# Nanobody mutations against a bacterial DUF2695 domain

A phenylalanine on a helix, surrounded by aspartates and glutamates, was the landmark of this site on a bacterial DUF2695 domain-containing protein. The binder was a 125-residue nanobody. All structures and outcomes here reflect how a computer model saw the interface, and none came from the lab.

Target sequence: MAKNNDKAHQRALKNAWKQQQQEAFEADLPMTRPLFQLLFDYLDREVDKKGCDHSLTLTKRLLAERGVENAEAVIAWLNDNGGYCDCEVLFNVEEKFE

Starting nanobody: QVQLQESGGGLVQAGGSLRLSCAASGRTDSIALMGWFRKAPGKEREFVAAIFWSSGSTYYADSVKGRFAFSRDNAKNTVYLQMNSLKPEDTAVYYCVAARKGMRFRRSRDNADYWGQGTQVTVSS

Here is the predicted structure of the unmutated complex.
Amino acid sequence: MAKNNDKAHQRALKNAWKQQQQEAFEADLPMTRPLFQLLFDYLDREVDKKGCDHSLTLTKRLLAERGVENAEAVIAWLNDNGGYCDCEVLFNVEEKFE
Amino acid sequence: QVQLQESGGGLVQAGGSLRLSCAASGRTDSIALMGWFRKAPGKEREFVAAIFWSSGSTYYADSVKGRFAFSRDNAKNTVYLQMNSLKPEDTAVYYCVAARKGMRFRRSRDNADYWGQGTQVTVSS
Repeated sequence: MAKNNDKAHQRALKNAWKQQQQEAFEADLPMTRPLFQLLFDYLDREVDKKGCDHSLTLTKRLLAERGVENAEAVIAWLNDNGGYCDCEVLFNVEEKFE
Repeated sequence: QVQLQESGGGLVQAGGSLRLSCAASGRTDSIALMGWFRKAPGKEREFVAAIFWSSGSTYYADSVKGRFAFSRDNAKNTVYLQMNSLKPEDTAVYYCVAARKGMRFRRSRDNADYWGQGTQVTVSS
């Protein structure tokens, strides 16, 4: 039975595409979501307190404090996702985790 | 709790400048982040800029970076948005916003705790 459900079909295709993009994003993460959440919360406090020096100074400090072994890969991933400084991590990168 | 009052909007020729002001009053000690959003007819509300209240660090939408400057006057509980090299595309109602500690408005979400009434900026060609 063919019915004219082009809009429902287009919505299903769009939803499947969105899920695939989300799964690819998750697979590419260089550290866990909880650790990213810890980073974003840390930056929210510390950028308000200390300011942003147009670099990843505070980010690198948190990664070191938490013993993140692949910190360089995390930094590269942040750069690829628009985070070249601590402010950009908050405004460009955090919302990708919504 | 917190009241925000914008001023400084108006009509200006393309290429011109305006300075918007936003005075904060009430329980301002709870504010961590202030910003500007704008709404043009037929378009969704758009993030413009943010400033961290304590440090004064700023962040700008790509569409205004290099043309707008966001600053704070600690003595007056007032923030300013200096808008230079204005374009017709900048025409909008500009809203001052504030968020409490722990709340983060984002470029694609307008979840600020407090909103001003808005001030009209019109840029003619």

Residues are numbered sequentially along each chain, without an antibody numbering scheme. That phenylalanine, target F91, initially lay against binder L33, F47, A50, F52 and Y59, while arginines in CDR3 paired with nearby acidic residues. Each trial mutated the working design, meaning the best nanobody up to that point, and was compared with it.

## Trial 1: Y59R

Binder Y59, in CDR2, lay against target F91 and hydrogen-bonded to N92. After mutation to arginine, predicted engagement of the target waned sharply. The variant had no reliable docked position and was dropped. A flexible, charged side chain was probably a poor substitute for an aromatic ring beside F91, even on an acidic surface.

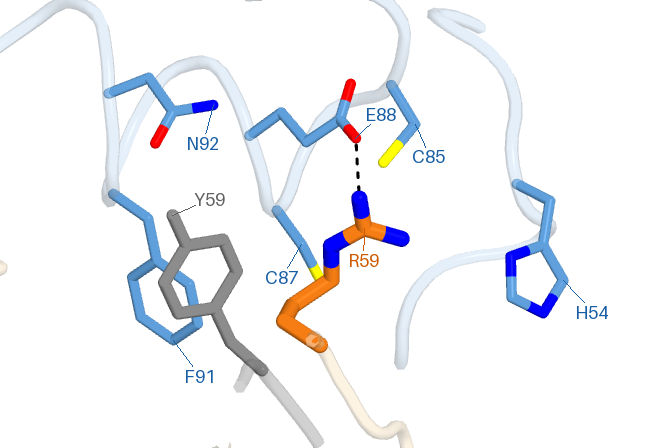
Y59R near target E88, F91 and N92, with the old side chain in gray, the new one in orange and target residues in blue. These views use one predicted model apiece and draw its polar contacts as dashes; some don't hold up in repeat predictions, and the text doesn't count them.

## Trial 2: L33I and S108K

Binder L33, in CDR1, touched target F91, and S108, in CDR3, hydrogen-bonded to E95. Together, the mutations weakened predicted affinity and were not kept. I33 made no consistent contact, while K108 lay against E95 and retained the backbone hydrogen bond. Target F91 gained binder F105 but lost framework residue F47. Isoleucine's earlier branch point may have suited F91 less well, though neither mutation was tested alone.

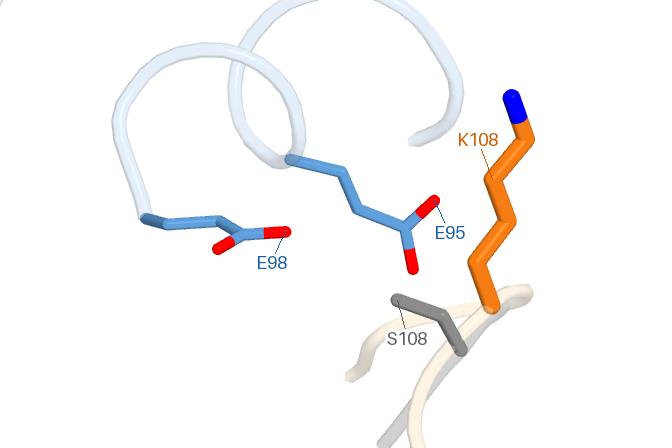
S108K with target E95 and E98.

## Trial 3: R104N

Binder R104, in CDR3, formed salt bridges with target D41, D44 and E94. Relative to the working design, asparagine lowered computed affinity drastically. The complex could no longer be placed with confidence, and R104 stayed. Short and neutral, asparagine presumably could neither span this acidic cluster nor offset its charge.

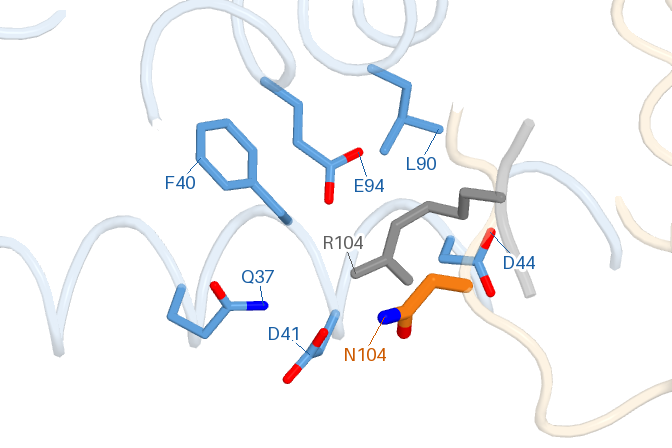
R104N laid onto the earlier design's pose, near target D41, D44 and E94.

## Trial 4: A32K and R107P

Binder A32, in CDR1, only grazed target D48, while R107, in CDR3, formed a salt bridge with E95. Modelled binding improved after the two mutations, and both entered the working design.

K32 formed a salt bridge with target D44 and rested against D48. P107 gave up the E95 pairing and settled against F91, as did binder F105, while binder F47 lost that contact. In CDR2, Y59 moved its hydrogen bond from target N92 to E88, S57 met G51, and S54 lost its backbone bond to D48. The new charge pair, the nonpolar contact and a stiffer CDR3 could each have contributed.

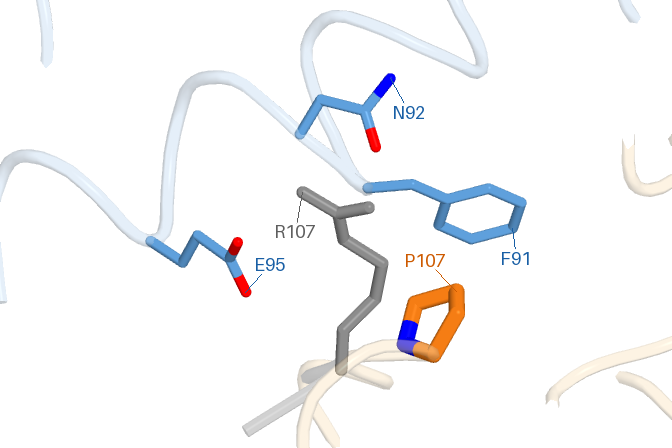
R107P with target F91, N92 and E95.

## Trial 5: R106S

Binder R106, in CDR3, lay along target E94 and E95 and formed salt bridges with E94 and E98. With serine there, predicted engagement fell steeply, so the arginine remained. S106 merely brushed F91 and E95. Binder R104 also lost its salt bridge to target D41, and Y59 its bond to E88, suggesting that R106 helped seat the wider interface.

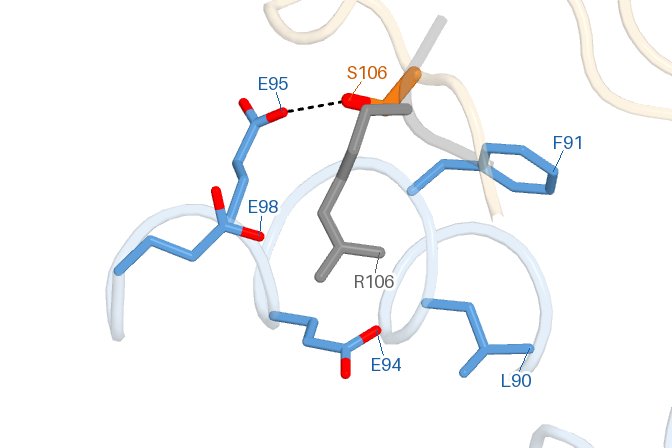
R106S with target F91, E94, E95 and E98.

## Trial 6: F105M

Binder F105, in CDR3, rested against target F91. Methionine weakened the expected affinity and was discarded. M105 scarcely reached F91, binder Y59 switched its hydrogen bond back from E88 to N92, and binder K32 gained packing against D44. A flat ring probably covered F91 better than a flexible chain of similar hydrophobicity.

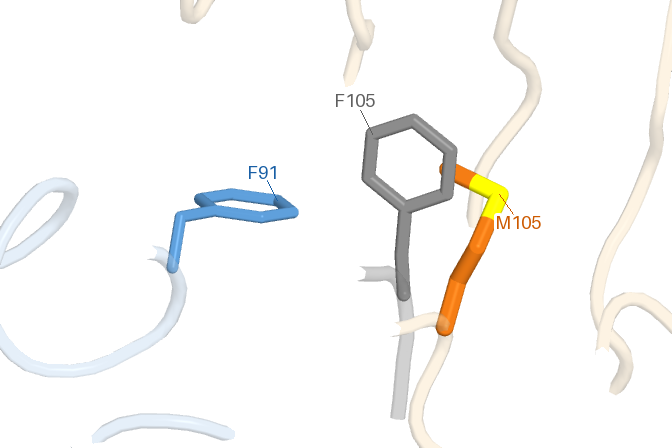
F105M with target F91.

## Trial 7: F52I and S108N

Binder F52, in CDR2, contacted target V47, D48, C87 and F91, and binder S108 hydrogen-bonded to E95. The pair took predicted affinity far below that of the working design. No dependable pose emerged, and neither mutation was kept. Losing a broad ring over a largely nonpolar patch was a plausible cause, but this trial could not separate the two changes.

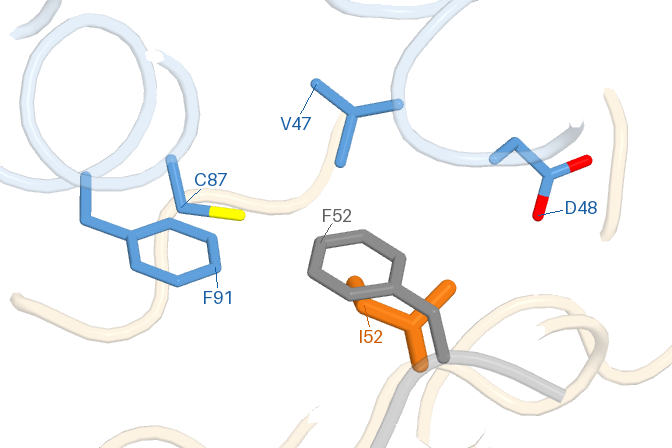
F52I with target V47, D48, C87 and F91.

## Trial 8: M103K

Binder M103, in CDR3, had only a glancing contact with target D44. Computed binding was about the same with lysine, and the working design kept methionine. K103 was equally peripheral, apparently too poorly placed for its charge to find a partner.

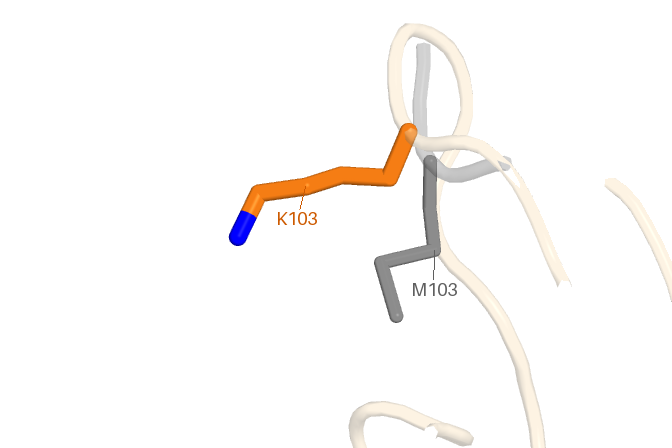
M103K, with no target residue close enough to be drawn.

## Trial 9: S55G and M103G

Binder S55, in CDR2, shared a backbone-to-backbone hydrogen bond with target D48, and binder M103 grazed D44. Predicted engagement by the double-glycine variant waned, and it was set aside. Both contacts survived, so they did not explain the decline. Glycine may have loosened either loop.

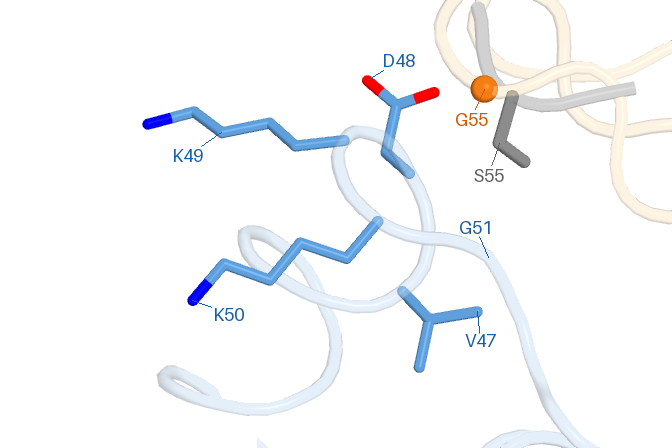
S55G with target V47, D48 and K49.

## Trial 10: R106N

Binder R106 was still paired with target E94 and E98. Asparagine greatly weakened modelled affinity and was not adopted. N106 made only faint contact with E95, and binder R104 lost its salt bridge to D44. As with serine, a short neutral side chain seemed unable to replace arginine's reach and charge.

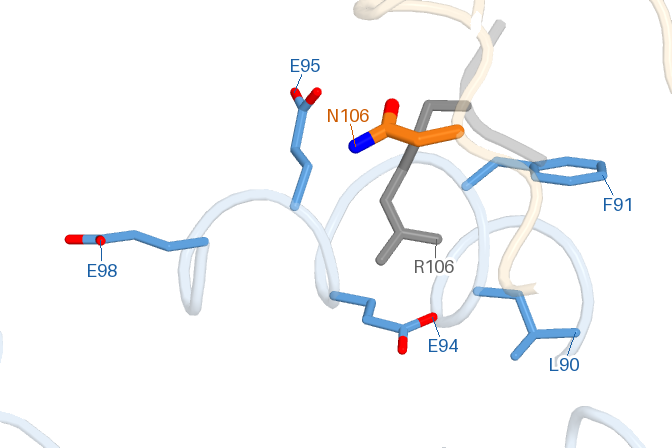
R106N with target E94, E95 and E98.

## Trial 11: S54A and P107V

Binder S54, in CDR2, lay against target D48, and binder P107 against F91. Compared with the working design, the mutations lowered predicted affinity, so both were left behind. A54 hardly met D48, whereas V107 still contacted F91. Either the thinner D48 contact or the loss of proline's backbone constraint could have been responsible.

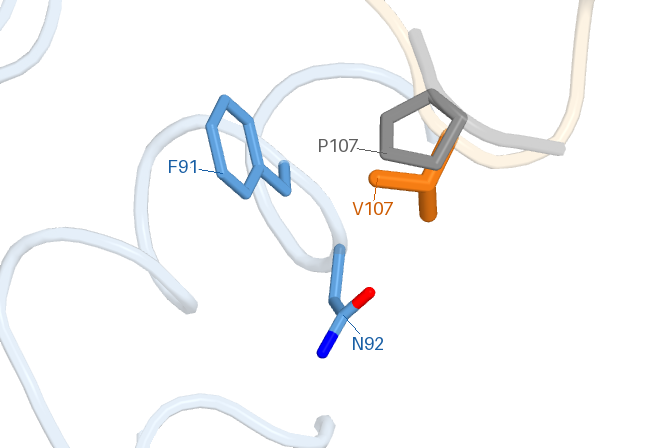
P107V with target F91 and N92.

## Trial 12: F52W

Binder F52 covered target V47, D48, C87 and F91. Computed binding improved with tryptophan, which joined the working design. W52 retained those contacts and also reached L90. The larger ring probably filled the patch more completely, consistent with the poor showing of the earlier variant carrying the smaller isoleucine.

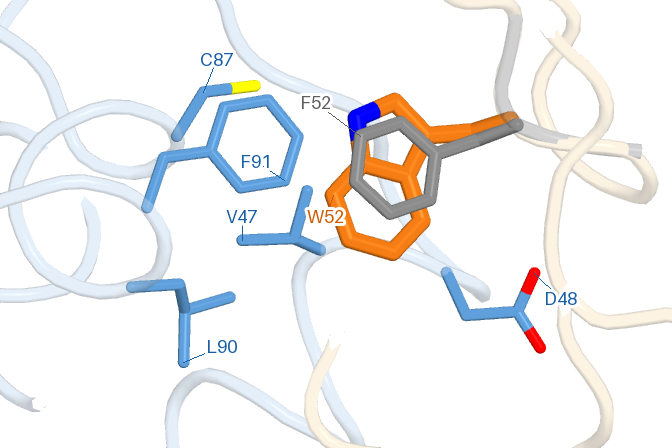
F52W with target V47, D48, C87, L90 and F91.

## Trial 13: S54V and R104D

Binder S54 touched target D48, and binder R104 bridged D41, D44 and E94. The variant's predicted engagement dropped sharply, and it went no further. V54 still touched D48, but D104 lost the salt bridges and put a negative charge near E94. Binder K32 also lost its packing against D48. Given the R104N result, charge reversal was the likelier cause, although valine's share was unknown.

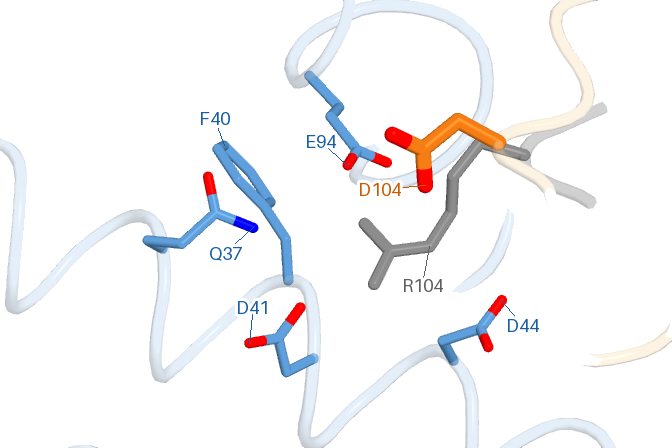
R104D with target D41, D44 and E94.

## Trial 14: S54R

Binder S54, resting against target D48, was next mutated alone. Arginine left the expected affinity roughly as it was and was not carried forward. R54 lay along D48 and K49 without forming a salt bridge. The position evidently had room for a large side chain, but the neighboring target lysine may have offset any benefit from the charge.

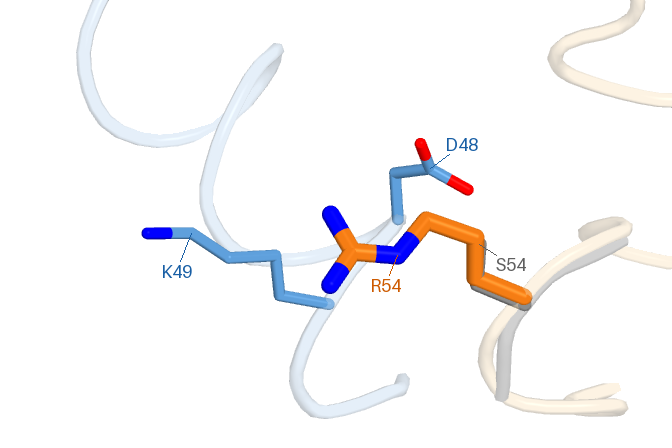
S54R with target D48 and K49.

## Trial 15: S108R

Binder S108 hydrogen-bonded to target E95. Arginine kept predicted affinity near that of the working design, so serine stayed. R108 lay against N92 and E95 and formed a salt bridge with the latter, while binder R109 gained a hydrogen bond to the E95 backbone. The added contacts brought no clear gain, perhaps because R109 already paired with that glutamate.

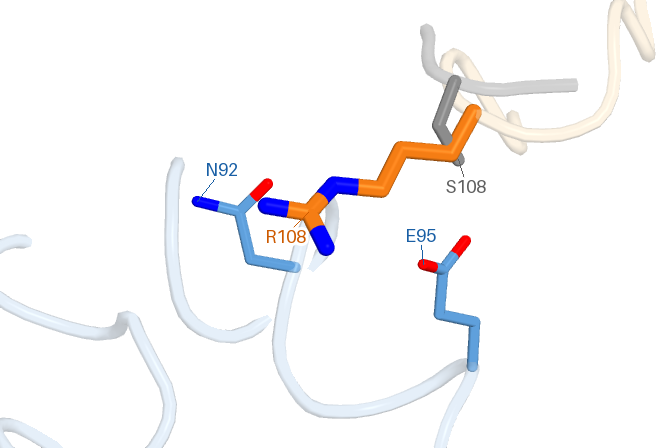
S108R with target N92 and E95.

## Trial 16: S55K and R109K

Binder S55 made its backbone bond with target D48, and binder R109, in CDR3, formed salt bridges with E95 and E98. Modelled binding was much reduced after these mutations, and neither was retained. The nanobody docked differently, with K55 pairing with target D44 and E94 and K109 lacking a stable partner. K55 may have competed for the acidic residues used by binder R104, or lysine may have been a poor replacement for arginine's broad charged tip at 109.

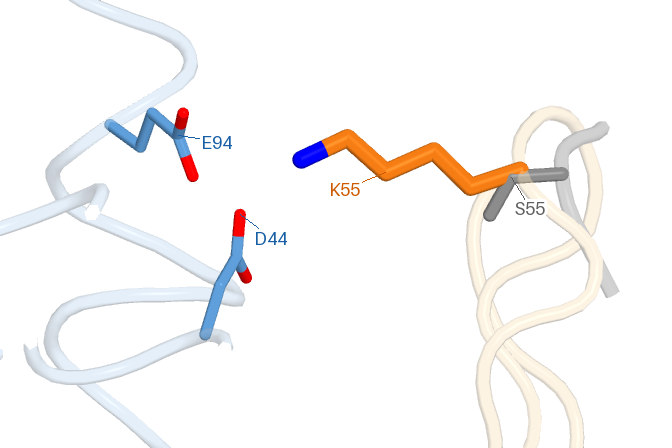
S55K near target D44 and E94, with the old binder laid onto the new pose.

## Trial 17: A99I and S108N

Binder A99, in CDR3, had no lasting target contact, and binder S108 hydrogen-bonded to target E95. Predicted engagement intensified, and both mutations joined the working design.

N108 hydrogen-bonded to target N92, E95 and the backbone of F91. Binder A50 gained contact with F91, S54 recovered its backbone bond to D48, and R109 bonded to the E95 backbone. Asparagine's amide, both a donor and an acceptor, seemed well suited to this polar spot. I99 made no consistent target contact but may have shaped the loop, so the credit could not be divided. The result also pointed to F52I as the likelier problem in trial 7.

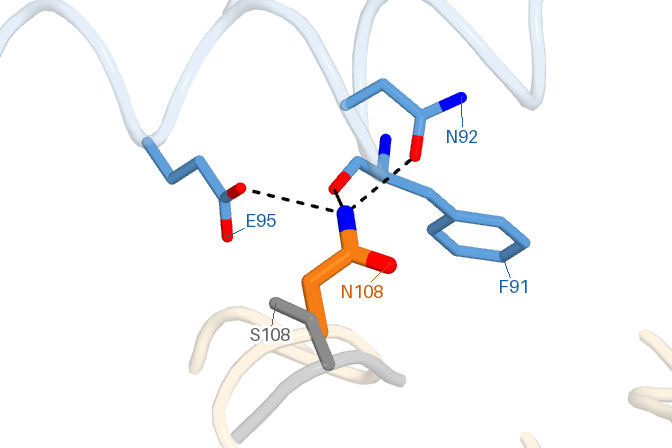
S108N with target F91, N92 and E95.

## The final design

The best design overall carried A32K, F52W, A99I, R107P and S108N. Its predicted binding was far better than that of the starting nanobody, and its interface was modelled with confidence.

Final sequence: QVQLQESGGGLVQAGGSLRLSCAASGRTDSIKLMGWFRKAPGKEREFVAAIWWSSGSTYYADSVKGRFAFSRDNAKNTVYLQMNSLKPEDTAVYYCVAIRKGMRFRPNRDNADYWGQGTQVTVSS

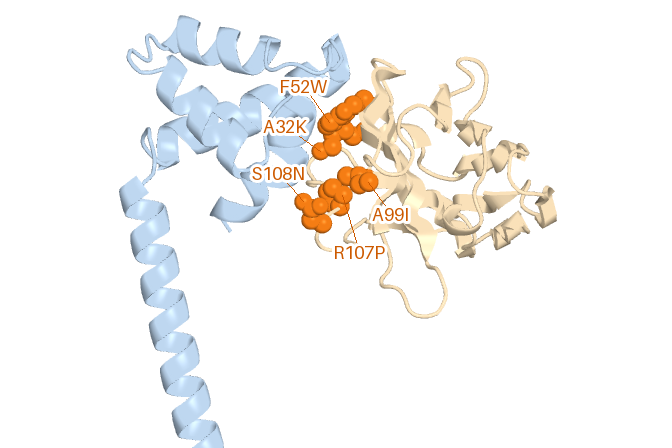
The whole final complex, with the target in pale blue, the binder in pale orange and side chains that differ from the start as orange spheres.

## What this target wants from a binder

The predictions favored a nonpolar, ring-rich enclosure for target F91. Binder W52, Y59 and F105 supplied the aromatic rings, supported by L33, A50 and P107, and tryptophan at 52 extended the cover across target V47, C87 and L90.

Around that core, they favored long, positive side chains with well-placed partners: binder R104 against target D41, D44 and E94, and R106 against E94 and E98. The best design also paired binder K32 with D44 and R109 with E95 and E98. Small polar residues supplied hydrogen bonds, with binder S54, S55 and S57 along target V47 to C52, and N108 beside N92 and E95.

The predictions argued against removing the aromatic rings, placing short neutral residues at binder 104 or 106, or putting an acid at 104. Paired mutations also counseled caution with glycines at 55 and 103 and lysines at 55 and 109. Extra positive charge at binder 54, 103 or 108 brought no predicted gain on its own, despite the acidity of the site.